Researcher: The target is a glutathione peroxidase from Rhabditomorpha: MGGKVGKESNNDDDAMSAHKTIYDFTVKDADGKEVSLSKYKGQVVIVVNVASKCGFTNNHYTELKKLQDKYYDQGLRIAAFPCNQFGGQEPSCEVDIMKFVKETFDYEPDLYAKIDVNGANADPFWTFLKTERGGTLIDAIKWNFTKFLVSRKGHVMKRFAPTTSPMSMTADIEALLEESP

The starting design is a 74-residue minibinder: EEVSPELKEEVERRLNEIPERALRTGVIDVEEVLRRVDEVVEEARRRGLSKRRAAELVLRLFDELERRIRRAMQ

Computed backbone of the complex, before any changes:
């Protein structure tokens, strides 16, 4: 059961919006089990929408694995959410998605249930991410492999376009890992 | 890397209404933008654009739409 997420405009005086973190959200993992994102307390998290059949897939999984291998013991985690809304490029069930990633990239991120990120059925957590780090005029997830970087205190710090490689995020990741939990 | 003239013309046709509607109404209908971008991507793939080039086209379309909307709202 997700609590009500106080989504307010940035010009409101509502203190609840200023206090929201990823820890206020519950999502389903790849097995359909509810998981509170408070499991990530004290850790830096990359949140990313993924697809197995995208032109960005190979580069992203390769580099996300490198980031995970390098920073896991320092507190980096990677939360991957399959999404089929962009070109239908993630049609498979979550079991087959994880198998594909493990076999092709020798990599096992934290894989969650397939979700929508835009539209009336968008997952509330992804609606929150867009509110925290939206675009300028068109506030939508624009394609597969949009990335959000989350601090050790659960605050969404930065959004990265699909064309921005995961390895280019290294300086931002290291800055957040240096912060105290 | 390069978009054919035919695809470029189709992109212009499908997207021309968005800045005009934003100017007329004062609001950006994000759901319409997403639908129009998806239609362009489907057409681009149908015309043979690779998955990578289609994804890059989408991101350029969002950038171009933002520029056109800003200009129209000046």
């Amino acid at each position: 059961m997700g609590g009500k997420v106080g989504k307010e405009s940035n010009n409101d005086d509502d203190a609840m919006s200023a206090h929201k973190t990823i820890y206020d959200f519950t999502v389903k993992d790849a097995d359909g089990k509810e998981v509170s994102l408070s499991k990530y307390k004290g850790q830096v998290v990359i949140v990313v929408n993924v697809a197995s059949k995208c032109g960005f897939t190979n580069n992203h999984y390769t580099e996300l694995k490198k980031l995970q291998d390098k920073y896991y013991d320092q507190g980096l985690r990677i939360a991957a959410f399959p999404c089929n809304q962009f070109g239908g490029q993630e049609p498979s069930c979550e079991v087959d998605i994880m198998k594909f990633v493990k076999e092709t990239f020798d990599y096992e991120p934290d894989l969650y249930a397939k979700i929508d990120v835009n539209g009336a059925n968008a997952d509330p957590f992804w609606t929150f991410l867009k509110t925290e780090r939206g675009g300028t005029l068109i506030d939508a997830i624009k394609w597969n492999f949009t990335k959000f970087l989350v601090s050790r205190k659960g605050h969404v710090m930065k959004r990265f376009a699909p064309t921005t490689s995961p390895m280019s995020m290294t300086a931002d990741i290291e800055a957040l890992l240096e912060e105290s939990p | 890397e390069e978009v054919s003239p035919e695809l470029k013309e189709e992109v212009e046709r499908r997207l021309n209404e968005i800045p005009e509607r934003a100017l007329r109404t004062g609001v950006i209908d994000v759901e319409e933008v997403l639908r129009r971008v998806d239609e362009v991507v489907e057409e681009a793939r149908r015309r043979g654009l690779s998955k990578r080039r289609a994804a890059e086209l989408v991101l350029r379309l969002f950038d171009e739409l933002e520029r056109r909307i800003r200009r129209a709202m000046q």

Where do they meet?

Modeller: All structures and binding outcomes here are computed, not measured. The site is mostly loops. The binder's third helix runs from the target's K53, G55 and helical F56, past W143, P162 and T163, to T136, L137, I138 and K142. Its second helix and the preceding loop add contacts with the target's L137, I138 and N118.

Researcher: What does A55D do in the third helix?

Modeller: Computed binding goes down sharply. The binder's alanine rests against the target's F56 and W143, whereas the aspartate mutant has no reliable pose. Burying a charge beside aromatic rings may be too costly in this setting.

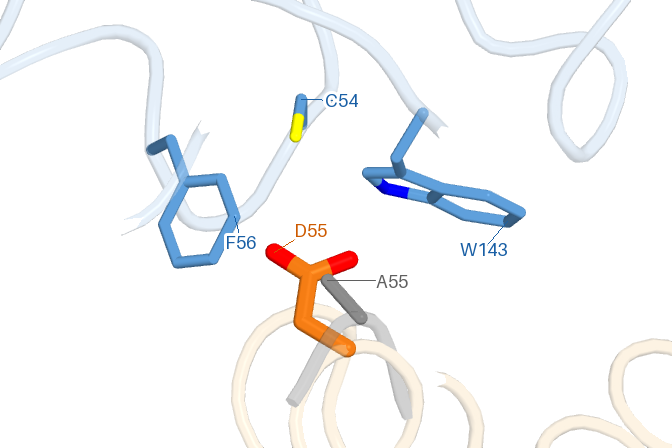
A55D is overlaid on the earlier pose near target C54, F56 and W143, with the old side chain gray, the new one orange and target residues blue. The close-ups each come from a single predicted structure, whose polar contacts are dashed; only those that persist from model to model count as bonds in the text.

Researcher: What about E31Y+E56F+E66V?

Modeller: That mutant is far less likely to bind, by the model, which cannot place it confidently. The binder's E31 and E56 only graze the target. Its E66, however, hydrogen-bonds to target T136 and the backbone of L137 and I138, and forms a salt bridge with K142. Valine can do none of that, making it the main suspect of the three.

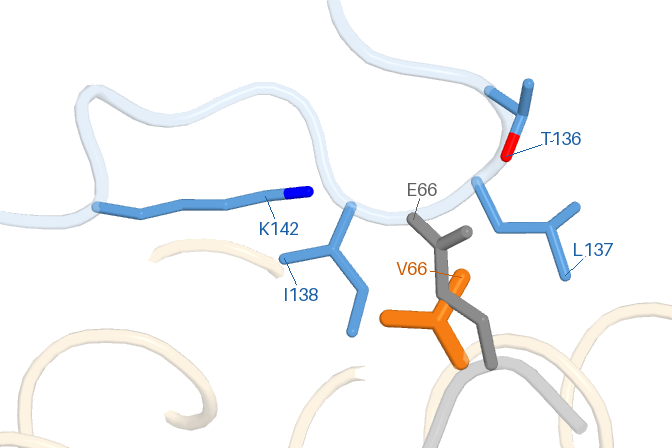
E66V is overlaid on the earlier pose beside target T136, L137, I138 and K142.

Researcher: And L34W+E66I?

Modeller: It ranks far lower, with no dependable pose. Isoleucine cannot make the polar contacts of the binder's E66, and tryptophan may crowd the spot where L34, in the second helix, meets target N118. Either could be responsible.

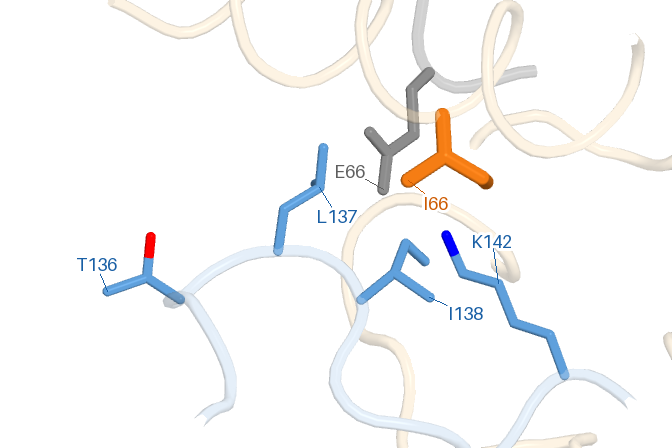
E66I is shown with target T136, L137, I138 and K142.

Researcher: How does V30N+I69L fare?

Modeller: It is expected to reduce affinity. In the binder's second helix, N30 gains a hydrogen bond to target D139, which valine only brushes. In the third, L69 keeps isoleucine's contact with target I138 but loses L137. The new bond apparently does not make up for poorer hydrophobic packing, so the starting design remains the parent sequence.

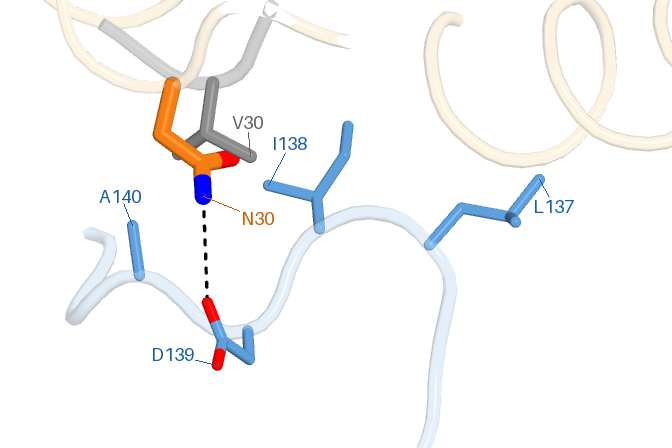
V30N is shown with target L137, I138, D139 and A140.

Researcher: What happens with V41N, in the second helix?

Modeller: The edit is predicted to boost binding. Valine hardly reaches the target's W143, while asparagine packs against it, and the binder's L59 picks up target K142. No new hydrogen bond appears, so the benefit probably comes from fit. This mutant becomes the parent sequence.

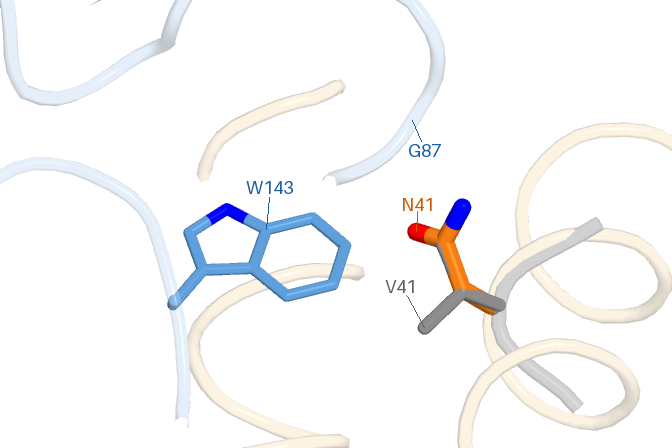
V41N is shown with target G87 and W143.

Researcher: And R52Y+A55D+R70I, all in the third helix?

Modeller: Computed binding goes up, and all three edits join the parent sequence. The binder's Y52 lies against target G55 and F56, as arginine does. D55 keeps alanine's contacts with target F56 and W143, adds C54, and hydrogen-bonds to Q89, W143 and the G55 backbone. I70, like the arginine, is barely in contact.

Elsewhere, the binder's D38 gains a hydrogen bond to the target's G87 backbone, and L59 trades target K142 for T163. Hydrogen bonds from binder K51 to target K53 and binder E66 to target T136 disappear.

Researcher: Why does A55D behave differently here?

Modeller: Its carboxylate now has polar partners, which could offset the cost of burial. N41 or Y52 may permit that arrangement, but no single edit can take the credit.

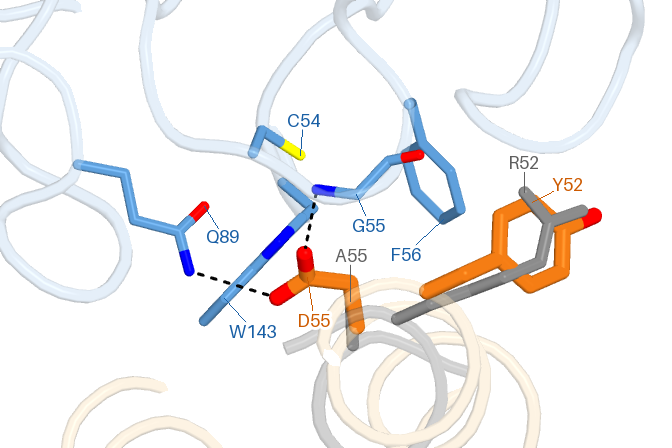
A55D and R52Y are shown with target C54, G55, F56, Q89 and W143.

Researcher: What comes of Y52F+D55A+I70R?

Modeller: The mutant ranks lower than the parent sequence. The binder's F52 keeps tyrosine's packing and R70 settles against target L137, but A55 loses the C54 contact and all of aspartate's hydrogen bonds. Some contacts return elsewhere, including binder K51's bond to the target's K53 backbone. The likeliest reading is that the network around D55 matters more.

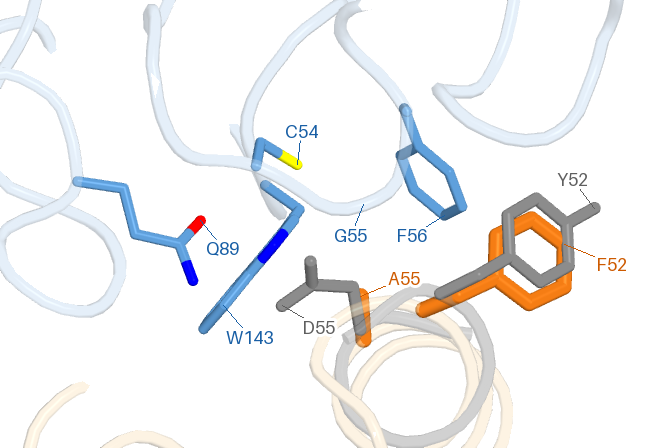
D55A and Y52F are shown with target C54, G55, F56, Q89 and W143.

Researcher: How about N41W+D55F+E66Y?

Modeller: It is predicted to diminish binding greatly, and no trustworthy pose emerges. The binder's N41 and D55 both adjoin target W143, where larger rings may not fit. The edits also remove the carboxylates that bond with target Q89 and K142, so there are several possible causes.

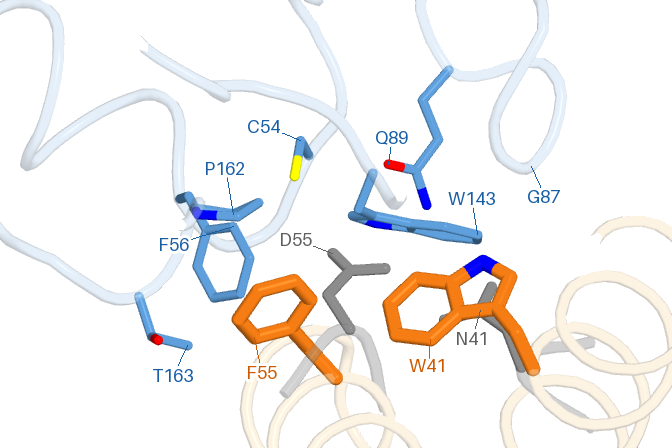
D55F and N41W are overlaid on the earlier pose near target C54, F56, G87, Q89, W143, P162 and T163.

Researcher: What does E31Q do in the second helix?

Modeller: Computed binding drops steeply. Glutamate and glutamine both just skim the target's G119, and the only new contact is between binder I70 and target L137. The negative charge may matter, but the contacts do not explain the result.

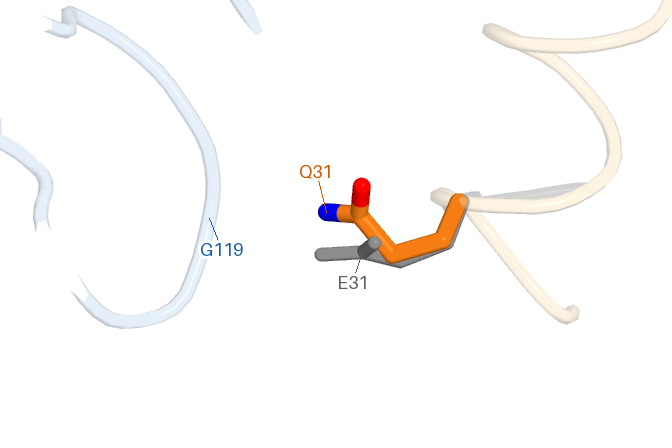
E31Q is shown with target G119.

Researcher: And Y52W+L65I+I69Q?

Modeller: By the model, this mutant is much less likely to bind, and its placement is uncertain. Tryptophan may be too large for the binder's Y52 site on target G55 and F56, while glutamine puts a polar group where I69 meets target L137. The binder's L65 has no lasting target contact, though isoleucine could disturb its helix.

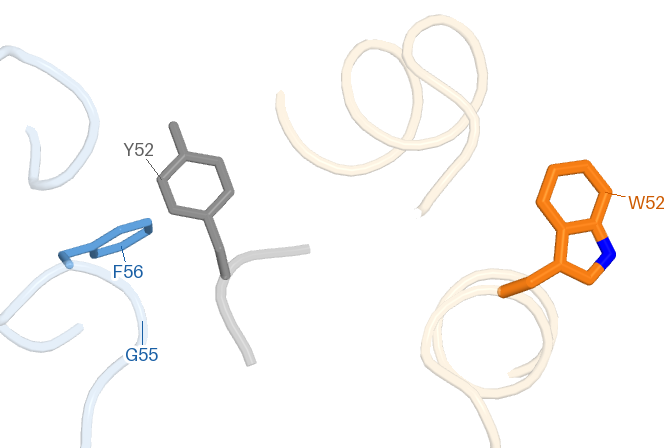
Y52W is overlaid on the earlier pose beside target G55 and F56.

Researcher: What is the effect of D38L+E66I?

Modeller: The pair is expected to reduce affinity severely, leaving no reliable pose. The binder's D38 hydrogen-bonds to the target's G87 backbone and touches W143, while E66 engages the L137 and I138 backbone and K142. Hydrophobic replacements would leave those polar groups without their partners.

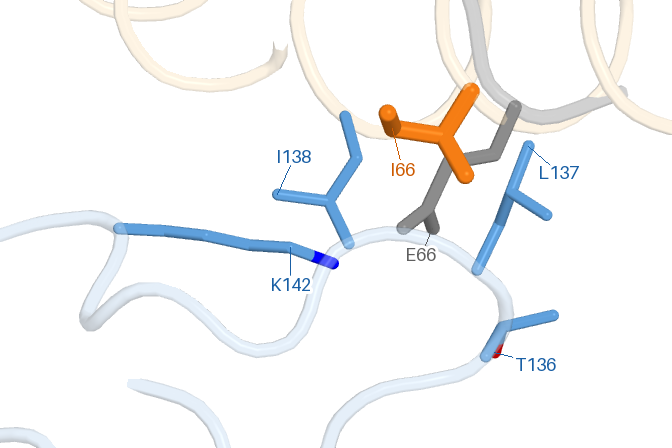
E66I is overlaid on the earlier pose beside target T136, L137, I138 and K142.

Researcher: How does V30A+E66N compare?

Modeller: It ranks far below the parent sequence, with no convincing pose. Alanine trims the binder's V30, which now packs against target I138. Asparagine at binder position 66 is polar, but shorter than glutamate and uncharged. Polarity alone may be insufficient there, although the two edits cannot be separated.

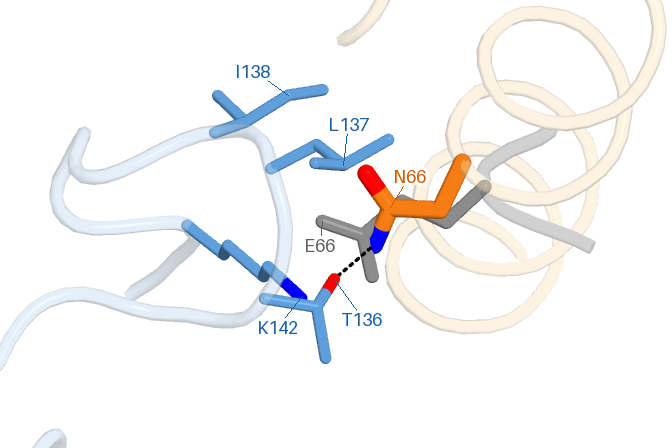
E66N is shown with target T136, L137, I138 and K142.

Researcher: What about N41Y+R45K, both in the second helix?

Modeller: Predicted binding is greatly diminished. The binder's Y41 keeps target W143, adds G87 and hydrogen-bonds to Q89, while K45 loses arginine's faint touch on Q89. Those contacts do not account for the drop, though the larger ring might disturb the binder's D55 network at Q89.

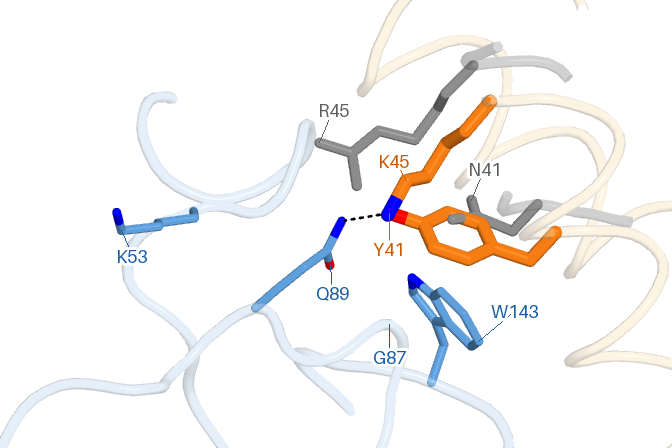
N41Y and R45K are shown with target K53, G87, Q89 and W143.

Researcher: And L34H alone?

Modeller: Computed binding falls a long way. The binder's leucine packs against target N118, whereas histidine meets F86 and hydrogen-bonds to the backbone of I141 and K142. Binder I28 also gains target I138. Leucine's shape and hydrophobicity seem to count for more than the added bonds.

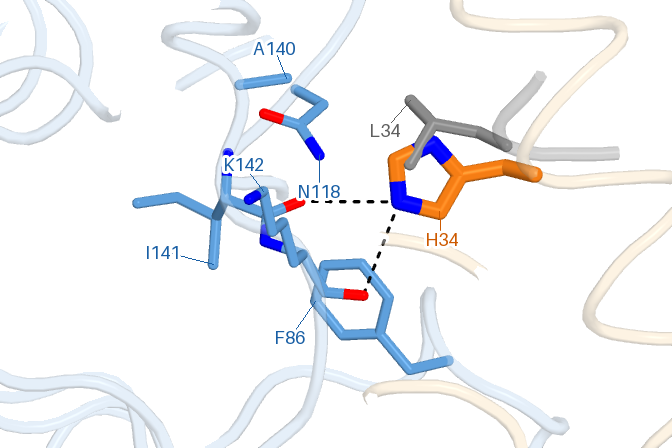
L34H is shown with target F86, N118, A140, I141 and K142.

Researcher: What does K51M+R60E do in the third helix?

Modeller: It is expected to enhance affinity, and both edits enter the parent sequence. The binder's M51 packs on target C54 and G55 just as lysine does, and position 60 has no steady target contact either way. Unchanged contacts leave the cause open. Methionine may pack more easily without a charge, or the more negative binder may suit nearby target lysines.

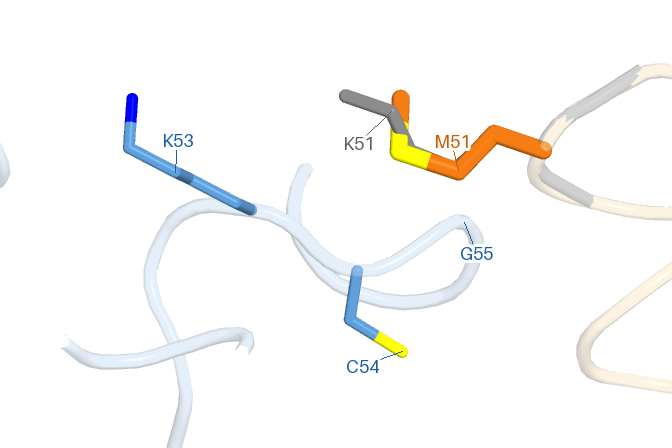
K51M is shown with target K53, C54 and G55.

Researcher: And K8M+I70R?

Modeller: It ranks about level, so the parent sequence stays. The binder's position 8, in the first helix, makes no steady target contact with either residue. R70 packs against target L137, which isoleucine only brushes, and binder E66 regains its bond to target T136. These additions apparently matter little.

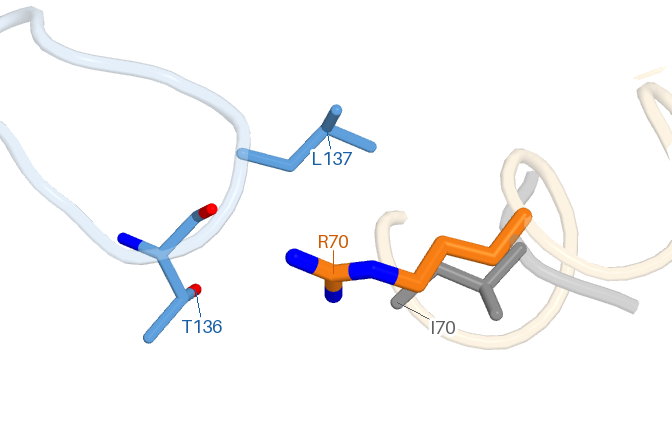
I70R is shown with target T136 and L137.

Researcher: How does G26A+L34I turn out?

Modeller: It is far less likely to bind, by the model, and lacks a dependable pose. The binder's G26 has no steady target contact, but its loop may need glycine's flexibility. Isoleucine branches closer to the backbone than L34 and may fit poorly against target N118. Either edit could be the cause.

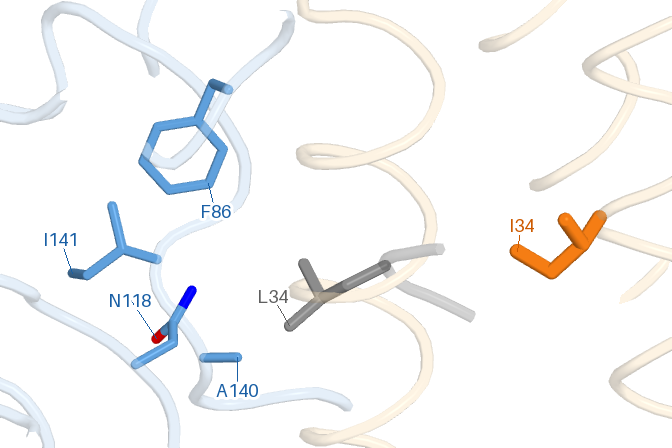
L34I is overlaid on the earlier pose near target F86, N118, A140 and I141.

Researcher: Which design is best overall?

Modeller: The one carrying V41N+K51M+R52Y+A55D+R60E+R70I ranks far higher than the start and has a confidently predicted interface: EEVSPELKEEVERRLNEIPERALRTGVIDVEEVLRRVDEVNEEARRRGLSMYRADELVLELFDELERRIIRAMQ

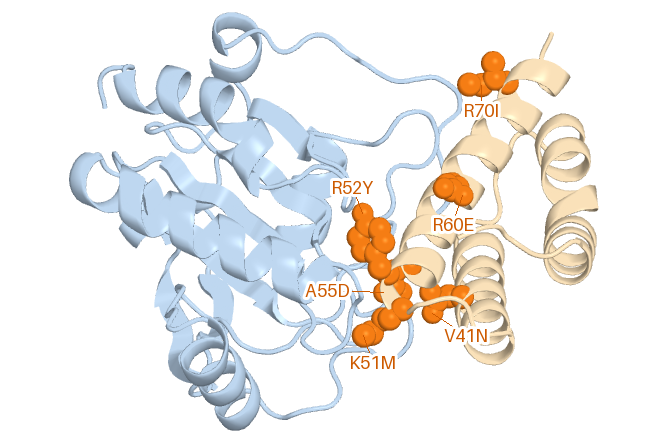
The final complex shows the target in pale blue and the binder in pale orange, with side chains that differ from the start as orange spheres.

Researcher: So what does this target want from a binder?

Modeller: The predictions favor two acidic anchors surrounded by close packing. One is the binder's E66, reaching target K142 and the L137 and I138 backbone. Every mutant replacing it ranks far lower, though each carries other edits. The other is D55, bonding to target G55, Q89 and W143, and favored only in a background with N41 and Y52. The binder's D38 adds a bond to the target's G87 backbone.

Around these, the model favors hydrophobic binder residues: I28, V30, F62 and I69 over target L137 and I138, V58 and L59 at W143, and M51 and Y52 along C54 to F56. It also prefers leucine at binder position 34, compact asparagine at 41 and glutamate at 31, while position 70 appears tolerant.

The predictions argue against removing the acidic anchors, crowding target W143 with large rings, or giving up hydrophobic fit merely to add hydrogen bonds.